The target is the bacteriophage CI repressor helix-turn-helix domain-containing protein from Pseudomonas.

Target sequence: MNSQLLTPVLARLKLLTGSETDVQLARAMKVSPQTLSSWKVRDSIPYSLCVDLASQHGCSLDWLLLGKQDDSLAVQSQNDWESDMLGRLRELSHTDRQSVQLHIEDKQRIRQLERQLQDLAKRSSAAQ

Starting nanobody, with residues numbered sequentially along the chain: EVQLVESGGGLVQAGGSLRLSCAASGSISNIDLVGWYRQAPGKQRVVVASIDNDGNIFYSNSVKGRFTISRDNAKNTVYLQMNSLKPEDTAVYYCWLMLNYEDGYWGQGTQVTVSS

Predicted starting complex, target first:
């Protein structure tokens, strides 16, 4: 399984926690090794834990999630909307962050289904 | 087997500079992420700087603008240039490397002492 999105995030999480192995990282994040393995299989980023750890260690979510250089580079352009959203997520509880993540996933799924229905409608019209 | 050796620590007056080196040897493959950490007496070891394979850099707020991390892939060596040193920078400094996006390895540490 290719964990293209997760692999660099796990590396930065290991760096933040000072972990040498996946088992040590799971312990530092207070999750089971099986939970961490399931993230790898699904290429799924644990956004709520990332927000918690970034807050604890004083790093930006842009760096932790995306690998973008720290704000110390004065010429780096920032998306104000993205920065505002990340700040708001940091202030939410663990449970509320999970709810936001689920809503995002629902909206993405709905948009995907709408696109599929639109494509089917095009095929039906073309058959005339 | 991987071995990390830090060097360049020592005693320096406040406002001074030091350059730390971390040389990696042994069965070295791709170094994907590098970190420098410090541990002040009685405190937890915390990351102060990192650099990845693409050159993306992180600095903690306490060292931004004063410390510069860099790497020399040909020598498997990582550097931390520390300028404008303050007494609160006094700590044991450790390097940490991640190979093949899997396991991290620690160096033994080098003492940095900044006198007022």

Every structure and outcome described here was computed by a structure prediction model, and none has been checked by experiment.

Would the Y59N variant be preferred over the working design, which at this point is the starting nanobody, for engaging the target? Y59 is in CDR2, at the margin of the interface, where its large aromatic side chain only grazes the target's S72.

Result: Yes, it is predicted to bind better, and N59 is carried forward. The smaller, polar N59 makes no steady contact with the target, so the mutation gives up very little. The contacts do not explain where the gain comes from.

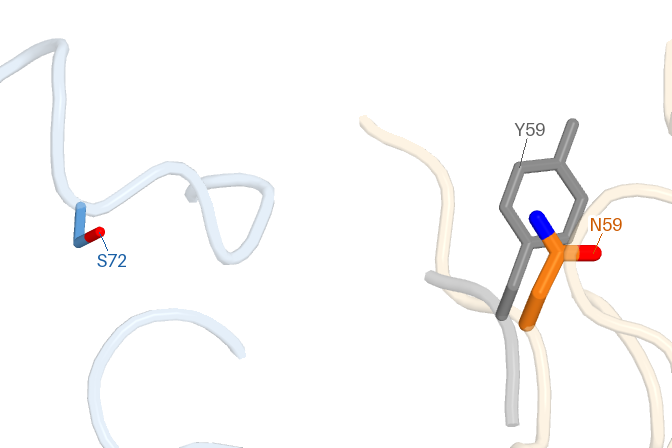
Close-up of Y59N, with the old side chain in gray, the new one in orange and the target's S72 in blue. In every panel, a dashed line is a polar contact in that particular model; the text goes by what most predictions agree on, which may be fewer bonds.

Suppose someone swapped in G104A. Would that be an upgrade for binding? G104 lies in CDR3, and its backbone hydrogen-bonds to the backbone of the target's E20, in a loop. The mutation adds a single methyl group.

Result: Yes, a predicted upgrade, and A104 joins N59 in the working design. The backbone hydrogen bond to E20 is still there in the model. A likely reason is that alanine makes the chain less flexible than glycine does, which could help CDR3 hold its shape.

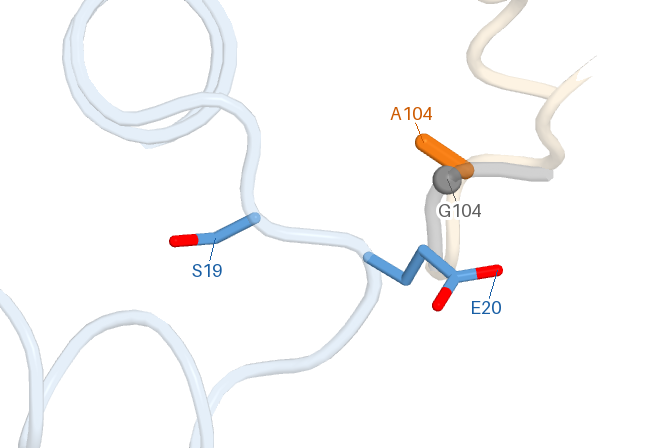
Close-up of G104A, with the target's S19 and E20 drawn.

Does the double mutation Y101N and D103S confer improved recognition of the target? Both residues are in CDR3. Y101 lies against the target's helix residues T7, P8 and A11, while D103 has only light contact with E20 and T21.

Result: No, recognition is predicted to worsen, and the working design stays as it was. N101 keeps its contact with T7 but loses P8 and A11, and S103 retains only a faint touch on E20. The smaller, polar N101 probably covers this patch less well than the tyrosine, though the two mutations were not separated and the blame cannot be assigned.

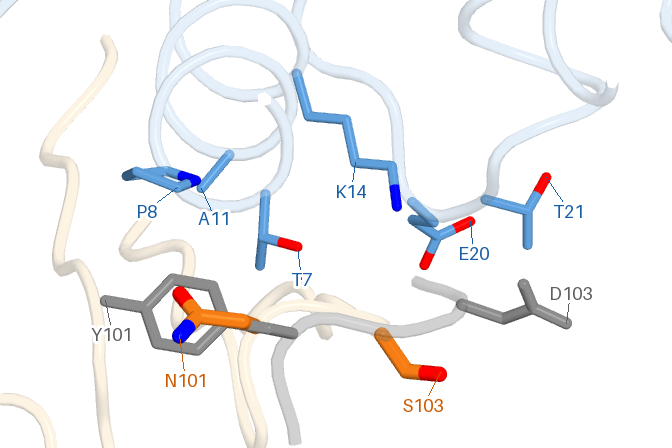
Close-up of Y101N and D103S, with the target's T7, P8, A11, K14, E20 and T21 drawn.

Would the variant carrying G35W and S50V be preferred over the working design? G35, in CDR1, just brushes the target's L15. S50, in CDR2, sits directly against that same leucine.

Result: No, the working design is predicted to bind far better and is kept. The model finds no placement of this variant that it trusts, so no new contacts can be read for W35 or V50. One plausible reason is that a bulky tryptophan does not fit where glycine had no side chain at all, but S50V changed at the same time.

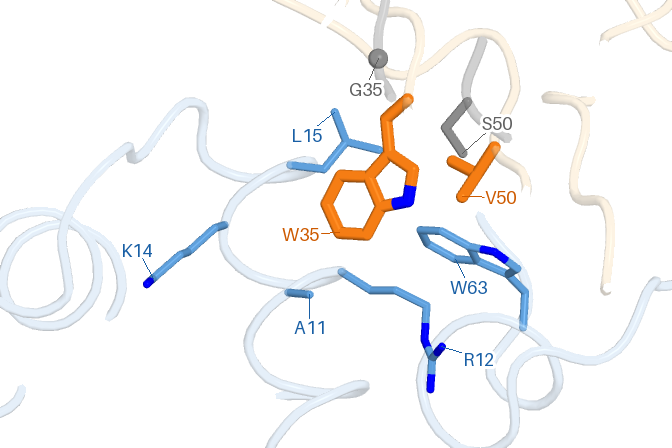
Close-up of G35W and S50V, with the target's A11, R12, K14, L15 and W63 drawn.

Suppose someone swapped in S50V together with F58K. Would that be an upgrade for binding? Both positions are in CDR2. S50 rests on the target's L15, and F58 lies against C59 and W63.

Result: No, a large predicted downgrade, and neither mutation is kept. V50 still meets L15, but K58 holds on to W63 alone and loses C59. The binder also shifts on the target, and Y37 in the framework no longer reaches G18. Exchanging an aromatic ring for a charged, flexible chain probably suits this patch poorly, although the pairing leaves the share of each mutation open.

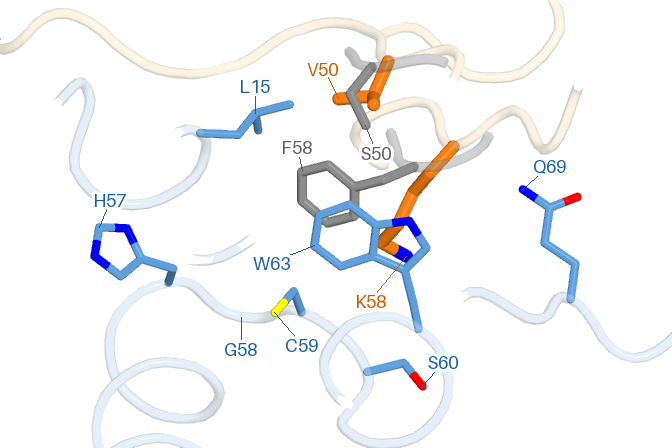
Close-up of F58K and S50V, with the target's L15, H57, G58, C59, S60, W63 and Q69 drawn.

Does G35N confer improved recognition of the target? Here G35, the CDR1 glycine that lightly touches the target's L15, is changed on its own.

Result: No, recognition is predicted to worsen greatly, and G35 stays. Again the model settles on no reliable placement, so there are no contacts to compare. Asparagine is much smaller than tryptophan, so the likely inference is that this spot has little room for any side chain of appreciable size.

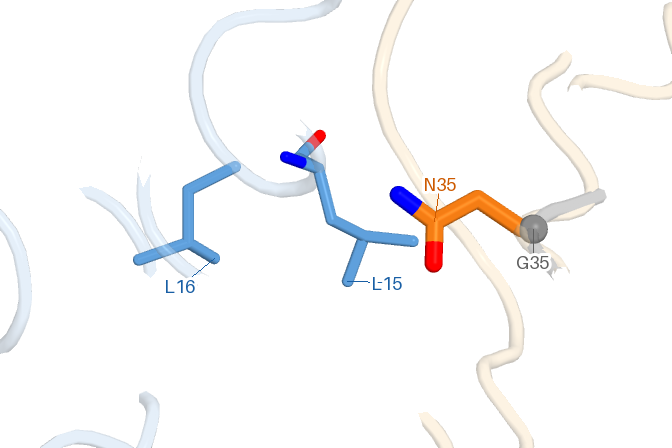
Close-up of G35N, with the variant laid onto the earlier design's pose and the target's L15 and L16 drawn.

Would the Y105F variant be preferred over the working design for engaging the target? Y105 is near the end of CDR3 and makes only slight contact with the target's E20. The mutation removes its hydroxyl group and leaves the ring.

Result: No; neither is predicted to bind better, and the working design is unchanged. F105 touches E20 just as lightly as Y105 did. The hydroxyl probably contributes little to binding here.

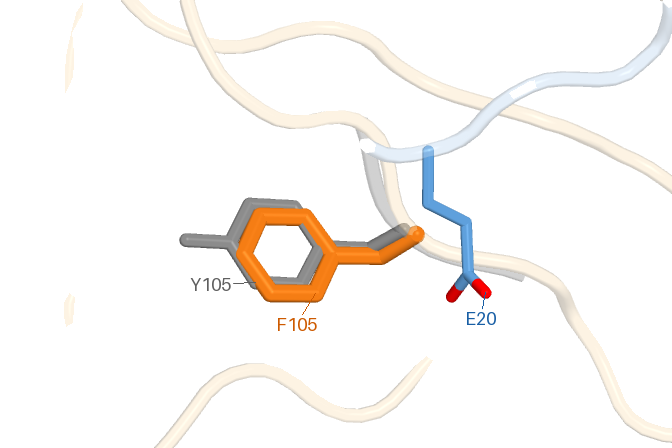
Close-up of Y105F, with the target's E20 drawn.

Suppose someone swapped in L33A and S50D. Would that be an upgrade for binding? L33, in CDR1, nestles against A11, R12 and L15 on the target, and S50, in CDR2, also contacts L15.

Result: No, a large predicted downgrade, so L33 and S50 both remain. The model offers no dependable pose from which to read new contacts. The variant trims a greasy side chain and places a negative charge beside a hydrophobic leucine. Either change could plausibly hurt, and the pair does not show which one does.

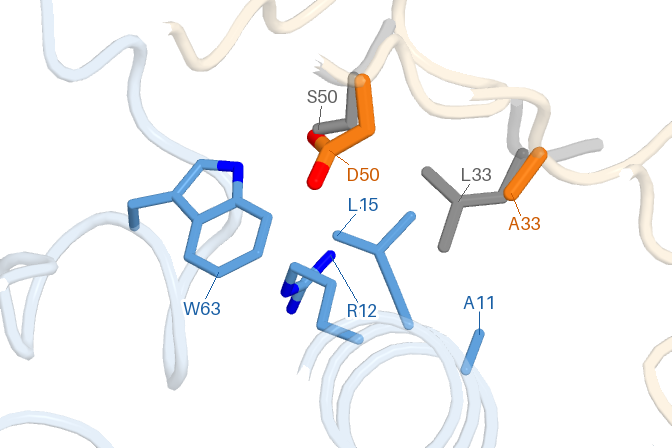
Close-up of L33A and S50D, with the variant laid onto the earlier design's pose and the target's A11, R12, L15 and W63 drawn.

Does D52Y confer improved recognition of the target? D52 is a CDR2 residue with a faint contact to the target's G67. The mutation replaces a small, charged side chain with a large aromatic one.

Result: No, recognition is predicted to be far worse, and D52 is retained. Y52 does gain a contact with P8, but Y101 loses its own hold on P8 and Y37 loses G18. The bulky newcomer probably displaces contacts that were already working.

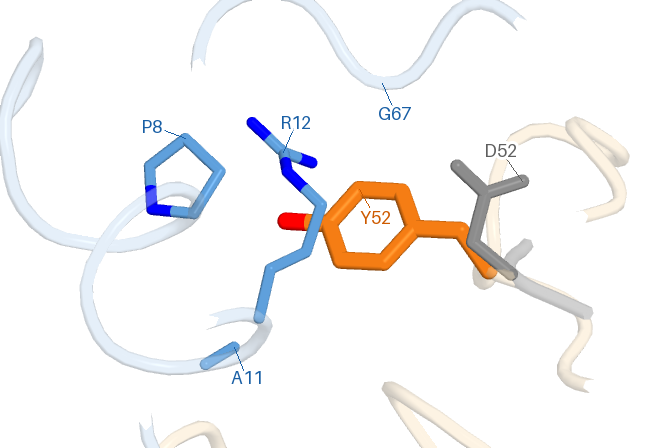
Close-up of D52Y, with the target's P8, A11, R12 and G67 drawn.

Would the variant with L33A and N56D be preferred over the working design? L33 again covers A11, R12 and L15 from CDR1. In CDR2, the side chain of N56 hydrogen-bonds to the backbone of the target's G67 and rests against that residue.

Result: No, the working design is predicted to bind far better, and it stands. No trustworthy pose emerges, so the fate of the G67 hydrogen bond cannot be read. Losing much of leucine's hydrophobic surface is a reasonable suspect, but N56D adds a charge at the same time and the two effects are not separated.

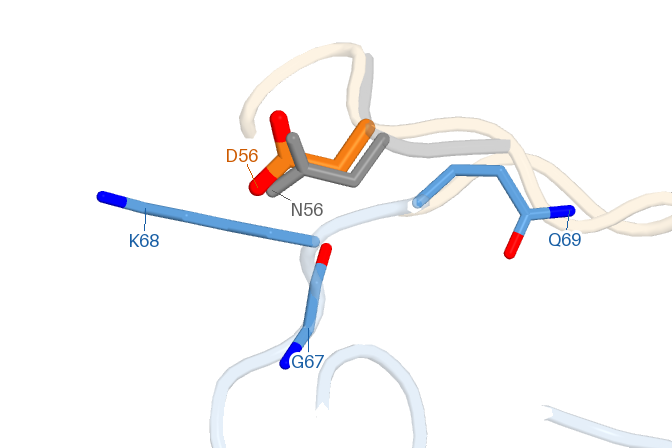
Close-up of N56D, with the target's G67, K68 and Q69 drawn.

Suppose someone swapped in N56F. Would that be an upgrade for binding? This mutation tests position 56 alone, replacing the asparagine whose side chain bonds to the backbone of G67 with a ring that cannot form such a bond.

Result: No, a predicted downgrade, and N56 is kept. F56 only skims G67 and Q69. The likely cost is the lost hydrogen bond, which the added hydrophobic surface does not appear to repay.

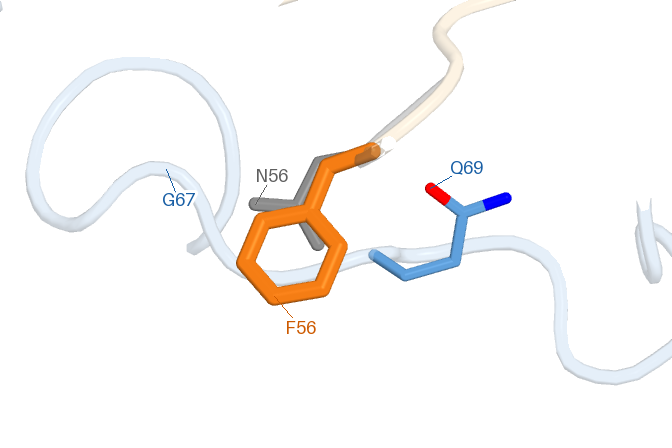
Close-up of N56F, with the old binder laid onto the new pose and the target's G67 and Q69 drawn.

Does A104F confer improved recognition of the target? A104 is the CDR3 residue carried forward earlier, and its backbone is paired with the backbone of the target's E20. Phenylalanine is far larger.

Result: No, recognition is predicted to worsen greatly, and A104 stays. F104 lies against K14 and E20, but the backbone hydrogen bond disappears and the whole pose moves. L33 loses A11 and R12, and S50 loses L15. A few contacts appear elsewhere, including a hydrogen bond from W106 to E20, without making up the difference. The ring is probably too big for a place where the chain runs close to the target.

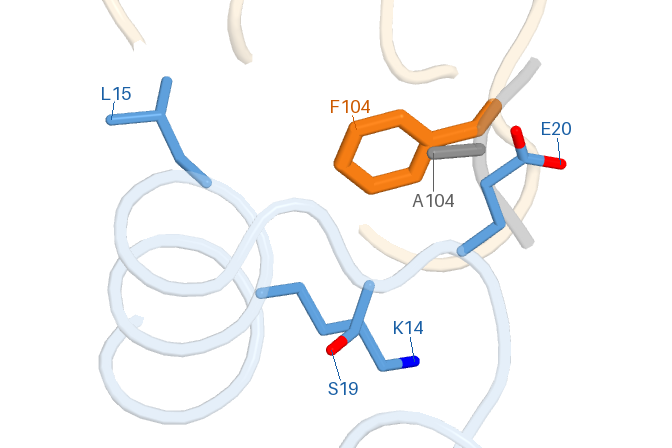
Close-up of A104F, with the target's K14, L15, S19 and E20 drawn.

Would the variant carrying I57T and F58Y be preferred over the working design? These are neighbors in CDR2. I57 has a marginal contact with the target's Q69, and F58 covers C59 and W63.

Result: No; neither is predicted to bind better, and the working design is unchanged. T57 forms a hydrogen bond with Q69. Y58 keeps C59 and W63 and adds a side-chain hydrogen bond to the backbone of H57. These new polar contacts bring no predicted gain, perhaps because such groups must give up water to form them.

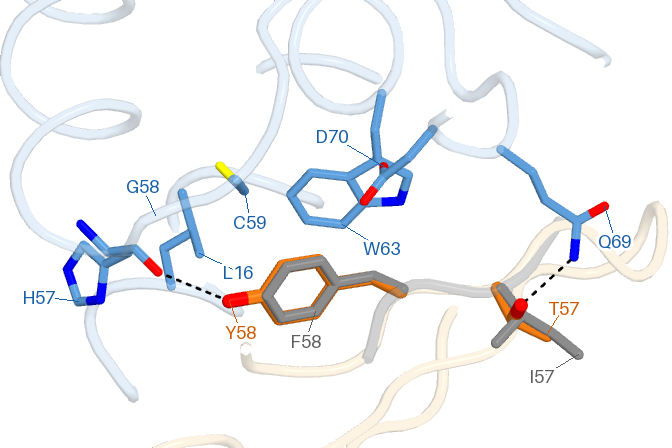
Close-up of F58Y and I57T, with the target's L16, H57, G58, C59, W63, Q69 and D70 drawn.

Suppose someone swapped in V34F. Would that be an upgrade for binding? V34 is in CDR1 and barely reaches the target's L15. The mutation keeps the position hydrophobic but makes it much larger.

Result: No, a predicted downgrade, and V34 remains. F34 touches L15 no more than valine did. The changes are elsewhere: W96 loses a side-chain hydrogen bond to the backbone of S19, and A104 loses its backbone bond to E20, while W106 gains a hydrogen bond to E20. The extra bulk probably disturbs the neighboring parts of the binder rather than the target contact itself.

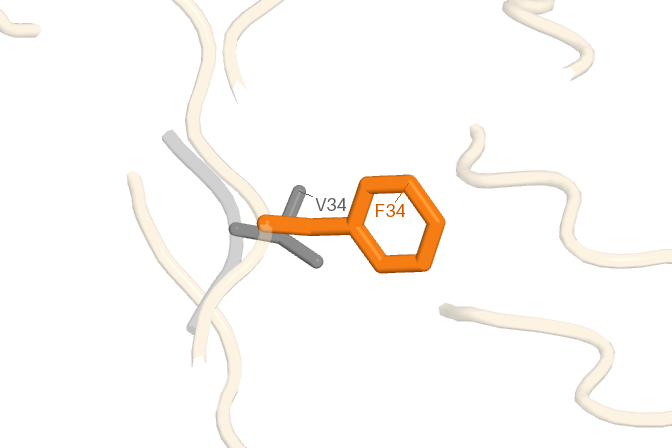
Close-up of V34F, with the old binder laid onto the new pose and no target residue close enough to be drawn.

Does I57Y confer improved recognition of the target? I57, in CDR2, has only its marginal contact with Q69, and here it is changed alone to a larger aromatic residue.

Result: No; recognition is predicted to be about the same, and I57 stays for now. Y57 settles against Q69 and D71, so it touches more of the target than isoleucine did. Contact at this outlying loop is probably worth little when it rests on polar residues that water can also reach.

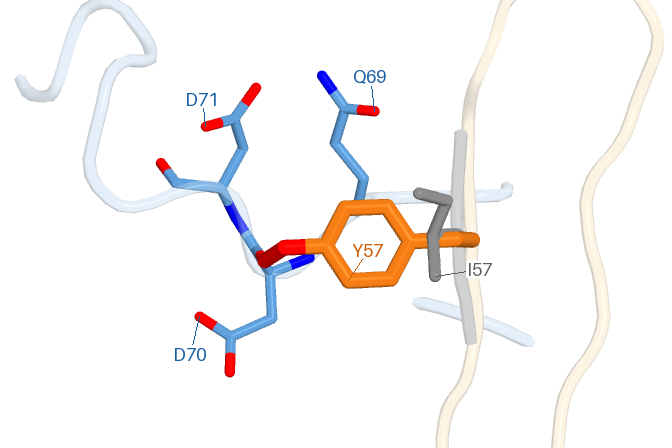
Close-up of I57Y, with the target's Q69, D70 and D71 drawn.

Would the variant with I57L and M98L be preferred over the working design? I57 grazes Q69 from CDR2, while M98, in CDR3, lies against the target's A11 and K14.

Result: Yes, it is predicted to bind better, and both leucines are carried forward. L57 now rests on Q69. L98 keeps A11 but gives up K14. Leucine is less flexible than methionine, which may help at position 98, but the mutations arrived together and the gain cannot be credited to either.

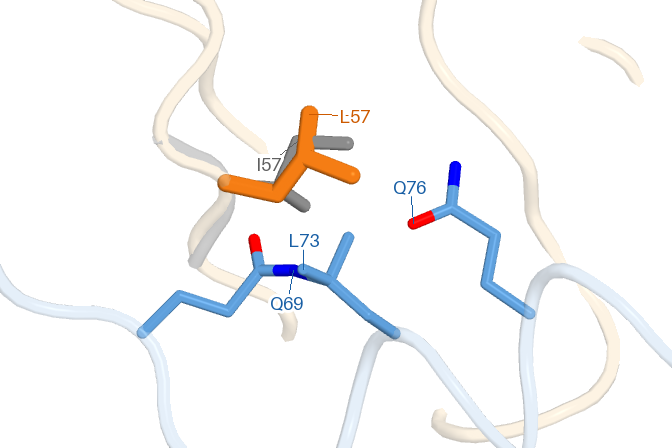
Close-up of I57L, with the old binder laid onto the new pose and the target's Q69, L73 and Q76 drawn.

Which design is the overall best? It is the working design as it now stands, with Y59N, G104A, I57L and M98L, and it is predicted to bind far better than the starting nanobody.

Final nanobody: EVQLVESGGGLVQAGGSLRLSCAASGSISNIDLVGWYRQAPGKQRVVVASIDNDGNLFNSNSVKGRFTISRDNAKNTVYLQMNSLKPEDTAVYYCWLLLNYEDAYWGQGTQVTVSS

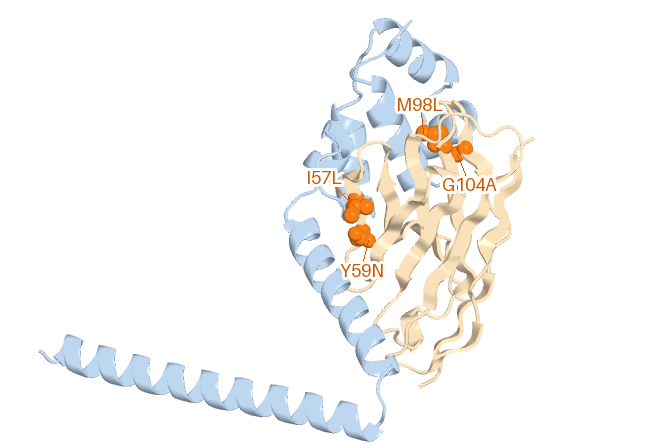
The whole final complex, with the target in pale blue, the binder in pale orange and the side chains that differ from the start shown as orange spheres.

What does this target want from a binder? The predictions favor a hydrophobic core around the target's A11 and L15, where L33, Y37, V47, S50, W96 and L98 gather. Leucine at 33 looks worth keeping, though alanine was tried there only alongside other mutations. Serine at 50 is the safe choice, with the same caveat for valine and aspartate. Y101 extends the contact to T7, and weakening it together with D103 is predicted to cost binding.

Around C59 and W63, position 58 appears to want an aromatic ring. Phenylalanine and tyrosine both serve, while lysine fared badly in a pair. At 56, asparagine suits the backbone of G67 better than phenylalanine does. Position 57 is forgiving, and leucine is the choice in the best design, though its own contribution is unproven.

Where the chains run close, size matters most. The predictions favor glycine at 35, and alanine at 104, where the backbone bond to E20 survives but a phenylalanine disrupts it. Large aromatics at 34 and 52 are also best avoided, even though the one at 52 gains a contact of its own. At the margin, asparagine is preferred to tyrosine at 59, and 105 accepts either tyrosine or phenylalanine. A new contact is therefore not a gain in itself: it has to leave the existing ones in place.